User: How can a binder cover a surface where greasy side chains, which favor burial, lie among charged ones that need water or a partner? This site on the bacterial ribonuclease VapC poses that problem for an 80-residue minibinder.

Target: MSAPAGPLDALGRVVVDASVAIKWFVPEIHAAAARRLLREGLTLLAPDLIWAEVANALWRKWREQELPAEAVEGILDDFRRYPLHITSGESLYDVAWPVAQGSGRTFYDSLYLALAMSNGCPMVTADLRFYNAIKDTPWGRYCLWVEDVP

Starting binder: NPFRPLRRLLRVIDYYARRVYIRIQAIRVLRARRGDGGDADQRRRDLAALARLETIYNILTSLYQIVKARADEVDAADAQ

A model of the two together, with the target as the first chain:
Amino acid sequence: MSAPAGPLDALGRVVVDASVAIKWFVPEIHAAAARRLLREGLTLLAPDLIWAEVANALWRKWREQELPAEAVEGILDDFRRYPLHITSGESLYDVAWPVAQGSGRTFYDSLYLALAMSNGCPMVTADLRFYNAIKDTPWGRYCLWVEDVP
Amino acid sequence: NPFRPLRRLLRVIDYYARRVYIRIQAIRVLRARRGDGGDADQRRRDLAALARLETIYNILTSLYQIVKARADEVDAADAQ
């Protein structure tokens, strides 16, 4: 690991995960905090995995009768039009694998941390279990809780 | 209960308003990235789209407040 970095990109860029992106479209807890990330001057990054994760989360909401099919279709349309900067998961594998080994998080979760580390910026999550698992580890400096974003 | 449809209507209005909001912000972010460097046709299309979407957003948020005020009046009357 290189020497400790200075300020992590001072909120010019953040990585977002599916837990945040879902909250842009549904009135769940922390939705207002997630919505603040949709602003000029902030570049949103994600691994390409985010598409599948958001689609699966919406599929579950449809299956559980929380959203009708038309809403899911409209949300998927709107989400893929938002100007996220997407990185191929394949290009992240060399960083994600040691992160998964060290953090004990799944490889899927580790792709988000890997992207944040590779760009020298934080990721933002609304998944409390994920956040609590890493906040007190060396990877915690790369993770902001969604309500803590200025 | 004839007043439960008002709360369902509020949820519908909220869903549409959220979708309109994200479309507005997507256009704003893309315009900010281009600065003054975009072509004139793209600038014109963006400004027209923003005008339409902002009008829709204002209508939806106004409608939300009207329906909410009515729903709140009904709830207050039921509590007496």

Reply: The structures and binding changes here all come from computation, not laboratory measurement. The binder's first helix lies across the site, while its second touches the target's Arg35.

User: What do I22Y and R33W, both in the first helix, do together?

Reply: Predicted affinity decreases sharply. Originally, Ile22 rests against the target's Trp24, Phe25, Leu38 and Tyr82, and Arg33 hydrogen-bonds to the target's His85 and Pro83 backbone. The variant cannot be placed reliably, so neither mutation can be singled out.

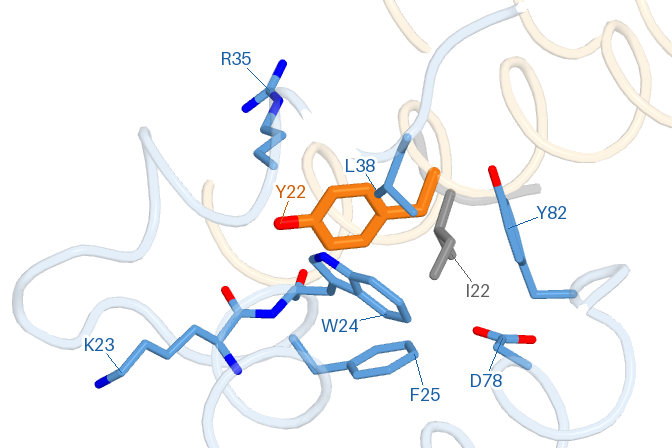
I22Y overlaid on the earlier pose near Trp24, Phe25 and Tyr82, with the old side chain gray, the new orange and target residues blue. Dashes in these pictures mark polar contacts in a single prediction; only those that persist from model to model count as bonds in the text.

User: What about R8Y, earlier in that helix?

Reply: Predicted affinity increases, making this the best design so far, and Tyr8 carries forward. Neither side chain touches the target consistently, so contacts do not explain the gain.

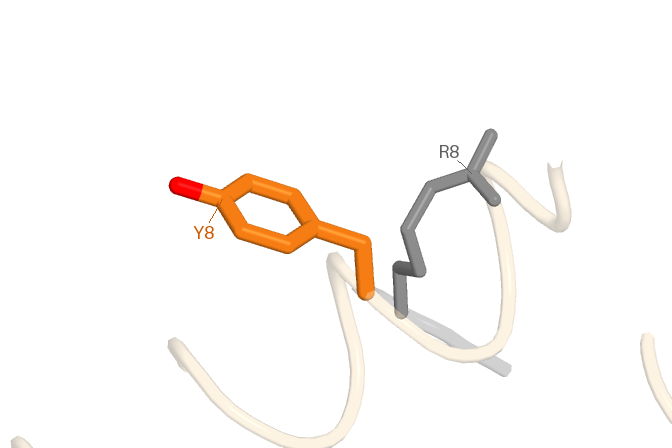
R8Y, with no target residue near enough to draw.

User: And adding R18Q with A26M, also in the first helix?

Reply: There is a large decrease in predicted affinity. Beforehand, Arg18 lies against the target's Phe25, Val26 and Pro27, and Ala26 against its Tyr82. With no dependable structure for the variant, the cause stays open.

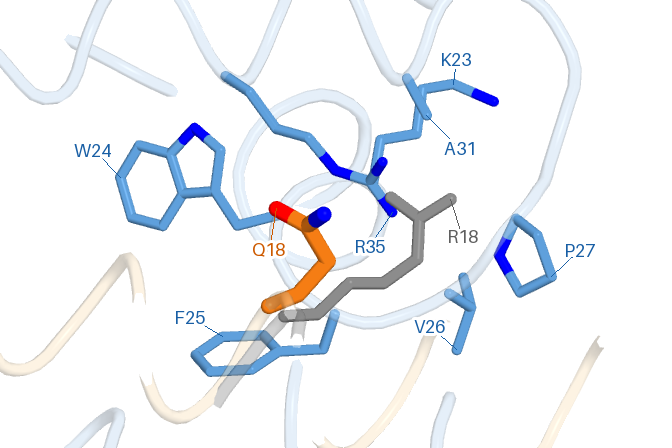
R18Q near the target's Phe25, Val26 and Pro27.

User: How does Y57L, in the second helix, fare?

Reply: Predicted affinity decreases. Tyr57 hydrogen-bonds to the target's Arg35, whereas leucine has no hydroxyl and finds no lasting contact here. Losing that bond is the likely cost.

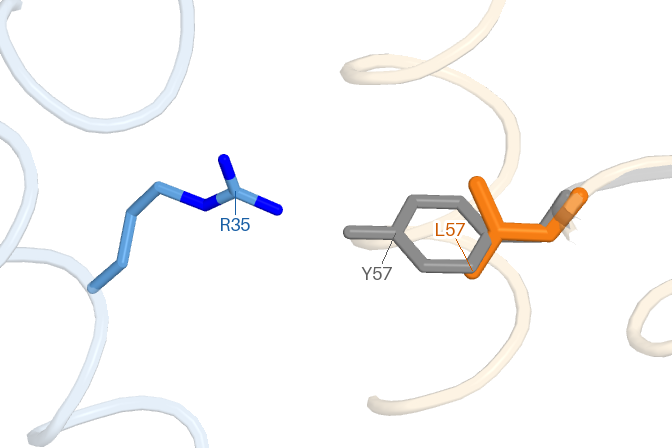
Y57L beside the target's Arg35.

User: What if A26M comes with R52I?

Reply: Predicted affinity is essentially unchanged, and neither is kept. Met26 extends alanine's contact with the target's Tyr82 to neighboring Arg81 and Pro83. Position 52, in the binder's second helix, has no stable partner either way, and the binder's Tyr57 loses its hydrogen bond.

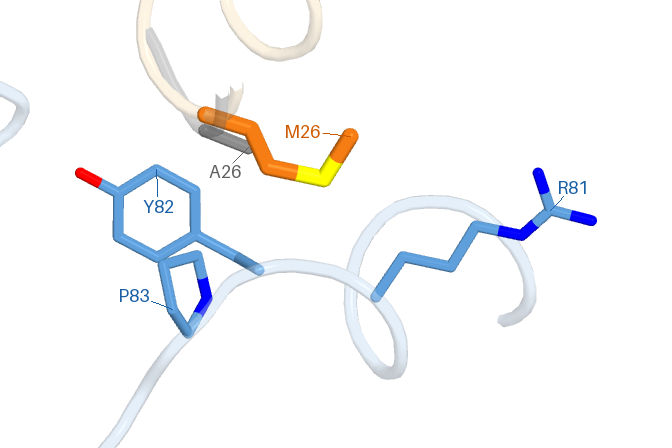
A26M beside the target's Arg81, Tyr82 and Pro83.

User: What happens with I22V and R28H in the first helix?

Reply: Predicted affinity decreases steeply, and no trustworthy binding arrangement emerges. Valine may fill the target's hydrophobic patch less well than Ile22, or histidine may not reach the target's Glu40 as Arg28 does. The pair cannot separate these possibilities.

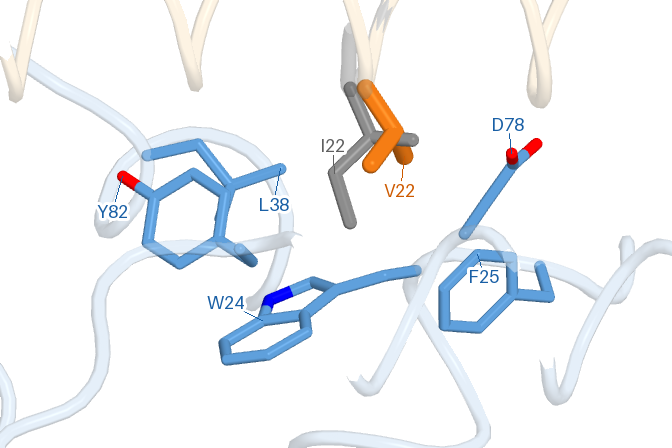
I22V overlaid on the earlier pose, near the target's Trp24, Phe25, Leu38 and Tyr82.

User: And Y57I?

Reply: This decreases predicted affinity. Like leucine, isoleucine gives up the hydrogen bond to the target's Arg35 without a steady replacement, which suggests the bond is useful in this setting.

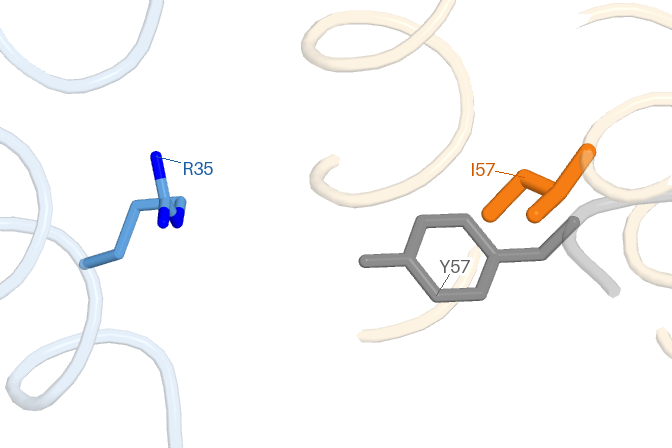
Y57I beside the target's Arg35.

User: What do D14Y and A26L do in the first helix?

Reply: Together they greatly decrease predicted affinity. Asp14 only grazes the target's Pro27, and Ala26 sits against its Tyr82, but the variant's placement is too uncertain to read. Branched leucine might fit poorly where flexible methionine is tolerated, though either mutation could be responsible.

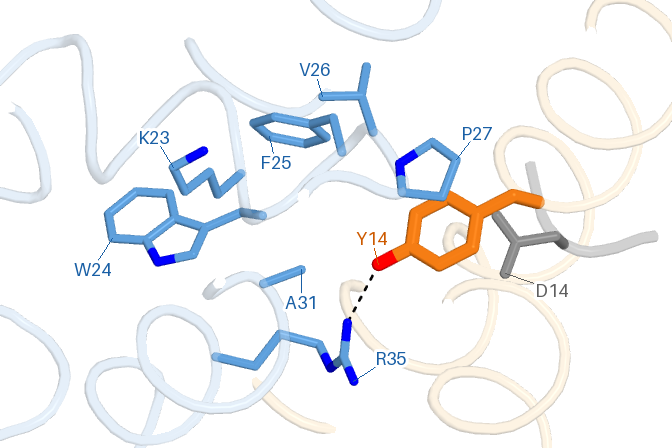
D14Y near the target's Val26, Pro27 and Arg35.

User: How about D14Y with Y57L?

Reply: Predicted affinity increases, and both join Tyr8 in the best design so far. Tyr14 lies along the target's Val26 and Pro27 loop, hydrogen-bonding to the Val26 backbone and to Arg35. Leu57 now leans on that arginine, while the binder's Arg18 and Arg28 gain salt bridges to the target's Asp78 and Glu40, respectively. Since Y57L alone is unfavorable, Tyr14 appears to drive the gain, perhaps by taking over Tyr57's hydrogen bond.

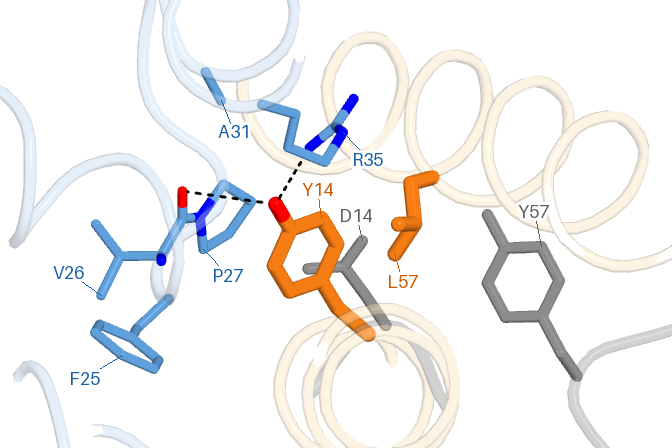
D14Y and Y57L around the target's Val26, Pro27 and Arg35.

User: What follows from R33S with T61Y?

Reply: Predicted affinity decreases. Short Ser33 loses arginine's hydrogen bonds to the target's Pro83 backbone and His85. In the second helix, Tyr61 extends threonine's contact with the target's Pro27 to Glu28 and Ile29, but the binder's Tyr14 loses its backbone bond. The added packing apparently cannot repay these losses.

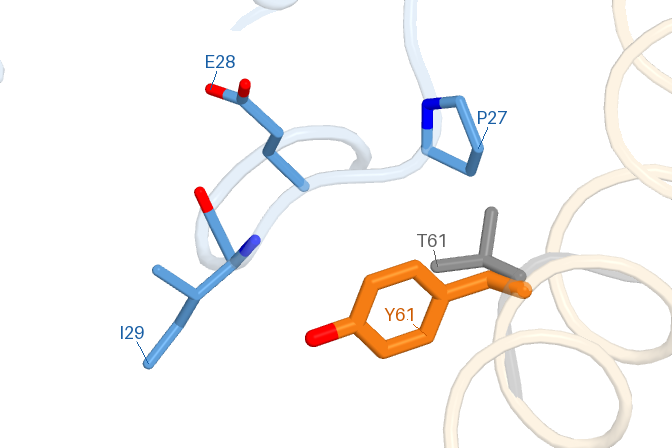
T61Y beside the target's Pro27, Glu28 and Ile29.

User: And N58L with T61V, both in the second helix?

Reply: The result is a large decrease in predicted affinity. Asn58 hydrogen-bonds to the target's Arg35, which leucine merely brushes, and Val61 loses threonine's contact with the target's Pro27. The binder's Tyr14 again loses its backbone bond, so one or both polar residues may help seat the binder against this loop.

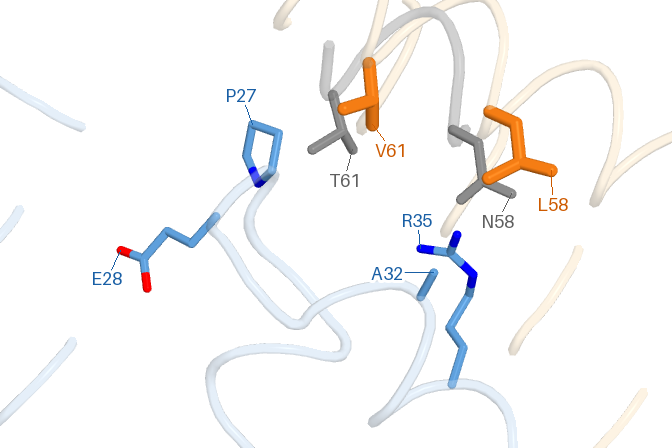
N58L and T61V near the target's Pro27, Ala32 and Arg35.

User: What does R18Q do alone?

Reply: It sharply decreases predicted affinity. Arg18 now touches the target's Trp24 and Phe25 and pairs with its Asp78. Shorter, neutral glutamine keeps only Phe25, so lost packing and charge pairing probably both matter in this design.

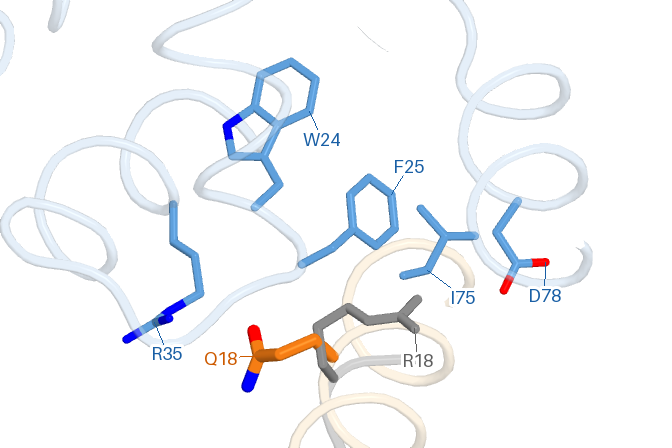
R18Q near the target's Trp24, Phe25 and Asp78.

User: What about Y14D with R18Y?

Reply: Predicted affinity decreases greatly. Asp14 surrenders tyrosine's hydrogen bonds and most of its loop contact. Tyr18 reaches the target's Pro27 and Arg35 but cannot form arginine's salt bridge to Asp78. A tyrosine one turn along the helix seems a poor substitute for the original pair.

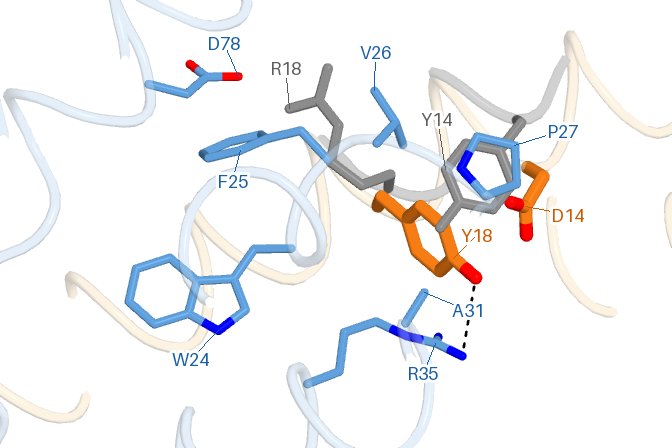
R18Y and Y14D near the target's Pro27, Arg35 and Asp78.

User: And Y14D with neighboring Y15L?

Reply: Predicted affinity decreases by a wide margin. Tyr14's hydrogen bonds disappear, and Leu15 keeps tyrosine's contact with the target's Leu67 but trades Ala71 for Val26. The binder shifts, losing the salt bridges from its Arg18 and Arg28. The two rings may help hold the helix in register.

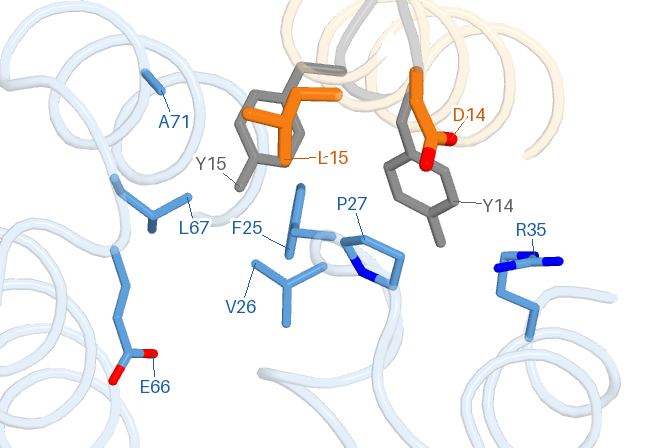
Y15L and Y14D near the target's Val26, Pro27, Leu67 and Ala71.

User: How does R23H, in the first helix, fare?

Reply: A steep decrease in predicted affinity follows, with no reliable placement of the binder. Arg23 forms a salt bridge with the target's Asp78, which histidine, shorter and mostly uncharged, probably cannot maintain.

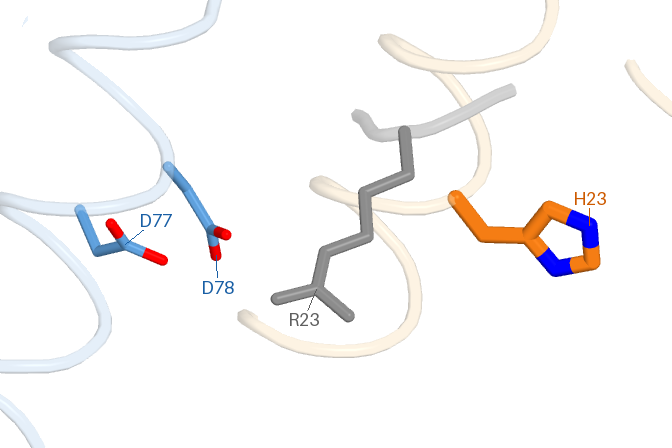
R23H overlaid on the earlier pose, near the target's Asp77 and Asp78.

User: And R19K, one turn earlier?

Reply: Predicted affinity decreases sharply, and the bound arrangement becomes uncertain. Arg19 also pairs with the target's Asp78. Lysine preserves the charge, so arginine's reach or its flat, multiply hydrogen-bonding tip may be what counts.

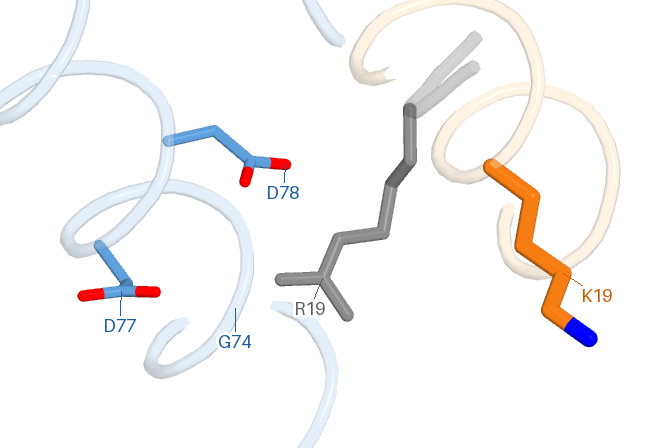
R19K overlaid on the earlier pose, near the target's Gly74, Asp77 and Asp78.

User: What does A26M do alone?

Reply: Predicted affinity stays about level, so Ala26 remains. Methionine again reaches beyond the target's Tyr82 to Arg81 and Pro83. However, the binder's Gln25 loses its hydrogen bond to the target's Leu38 backbone, and the binder's Arg23 nears the like-charged Arg81. These effects may cancel.

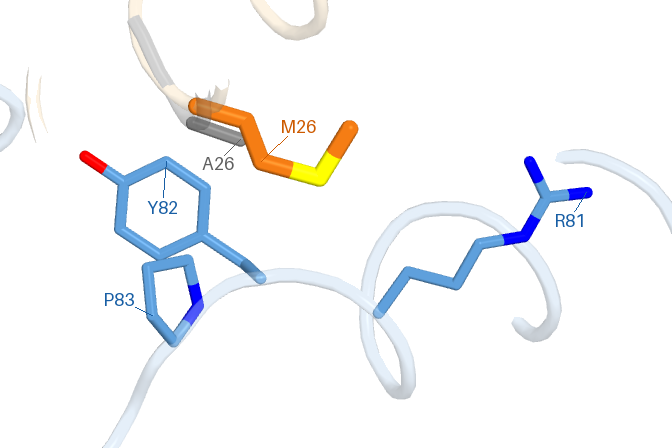
A26M near the target's Arg81, Tyr82 and Pro83.

User: What about R18Q with I22F?

Reply: Predicted affinity increases, and both are kept. In the preceding best design, Ile22 touches the target's Trp24 and Phe25; the larger Phe22 also reaches its Leu38, Asp78, Phe79 and Tyr82. Gln18 loses arginine's salt bridge and keeps only the target's Phe25. Because R18Q alone is strongly unfavorable, the gain points to phenylalanine filling the hydrophobic patch. Whether it needs the smaller Gln18 beside it is untested. Tyrosine's earlier result here could reflect its hydroxyl, its different neighbors or the accompanying R33W.

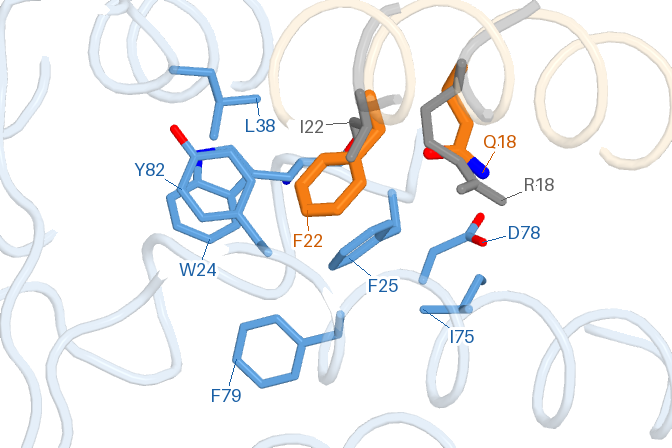
I22F and R18Q among the target's Trp24, Phe25, Leu38, Phe79 and Tyr82.

User: Which design is best overall?

Reply: That last variant, carrying R8Y, D14Y, R18Q, I22F and Y57L, has a predicted affinity far above the starting binder's and a confidently modelled interface.

Its sequence: NPFRPLRYLLRVIYYYAQRVYFRIQAIRVLRARRGDGGDADQRRRDLAALARLETILNILTSLYQIVKARADEVDAADAQ

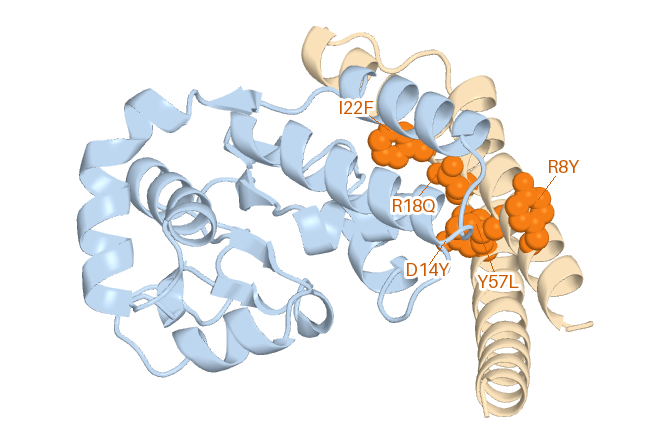
The final complex, with the target pale blue, the binder pale orange and the mutated side chains as orange spheres.

User: What does this target want from a binder?

Reply: The predictions favor a first helix with aromatic anchors: Phe22 in the target's patch around Trp24, Phe25 and Tyr82, Tyr14 bonding to its Val26 backbone and Arg35, and probably Tyr15 against its Ala71 and Ile75. They also favor arginines at binder positions 19 and 23, both facing the target's Asp78.

Paired mutations give more tentative support to the binder's Arg33, Asn58 and Thr61, which meet the target's His85, Arg35 and Pro27, respectively. Tyr8 is favored too, and touches the target's Pro68 in the final model. Alanine suffices at binder position 26.

The predictions argue against shortening the arginines at 19 and 23, or removing a polar contact without compensation: the binder's Leu57 is accepted only alongside Tyr14, and its Gln18 only alongside Phe22.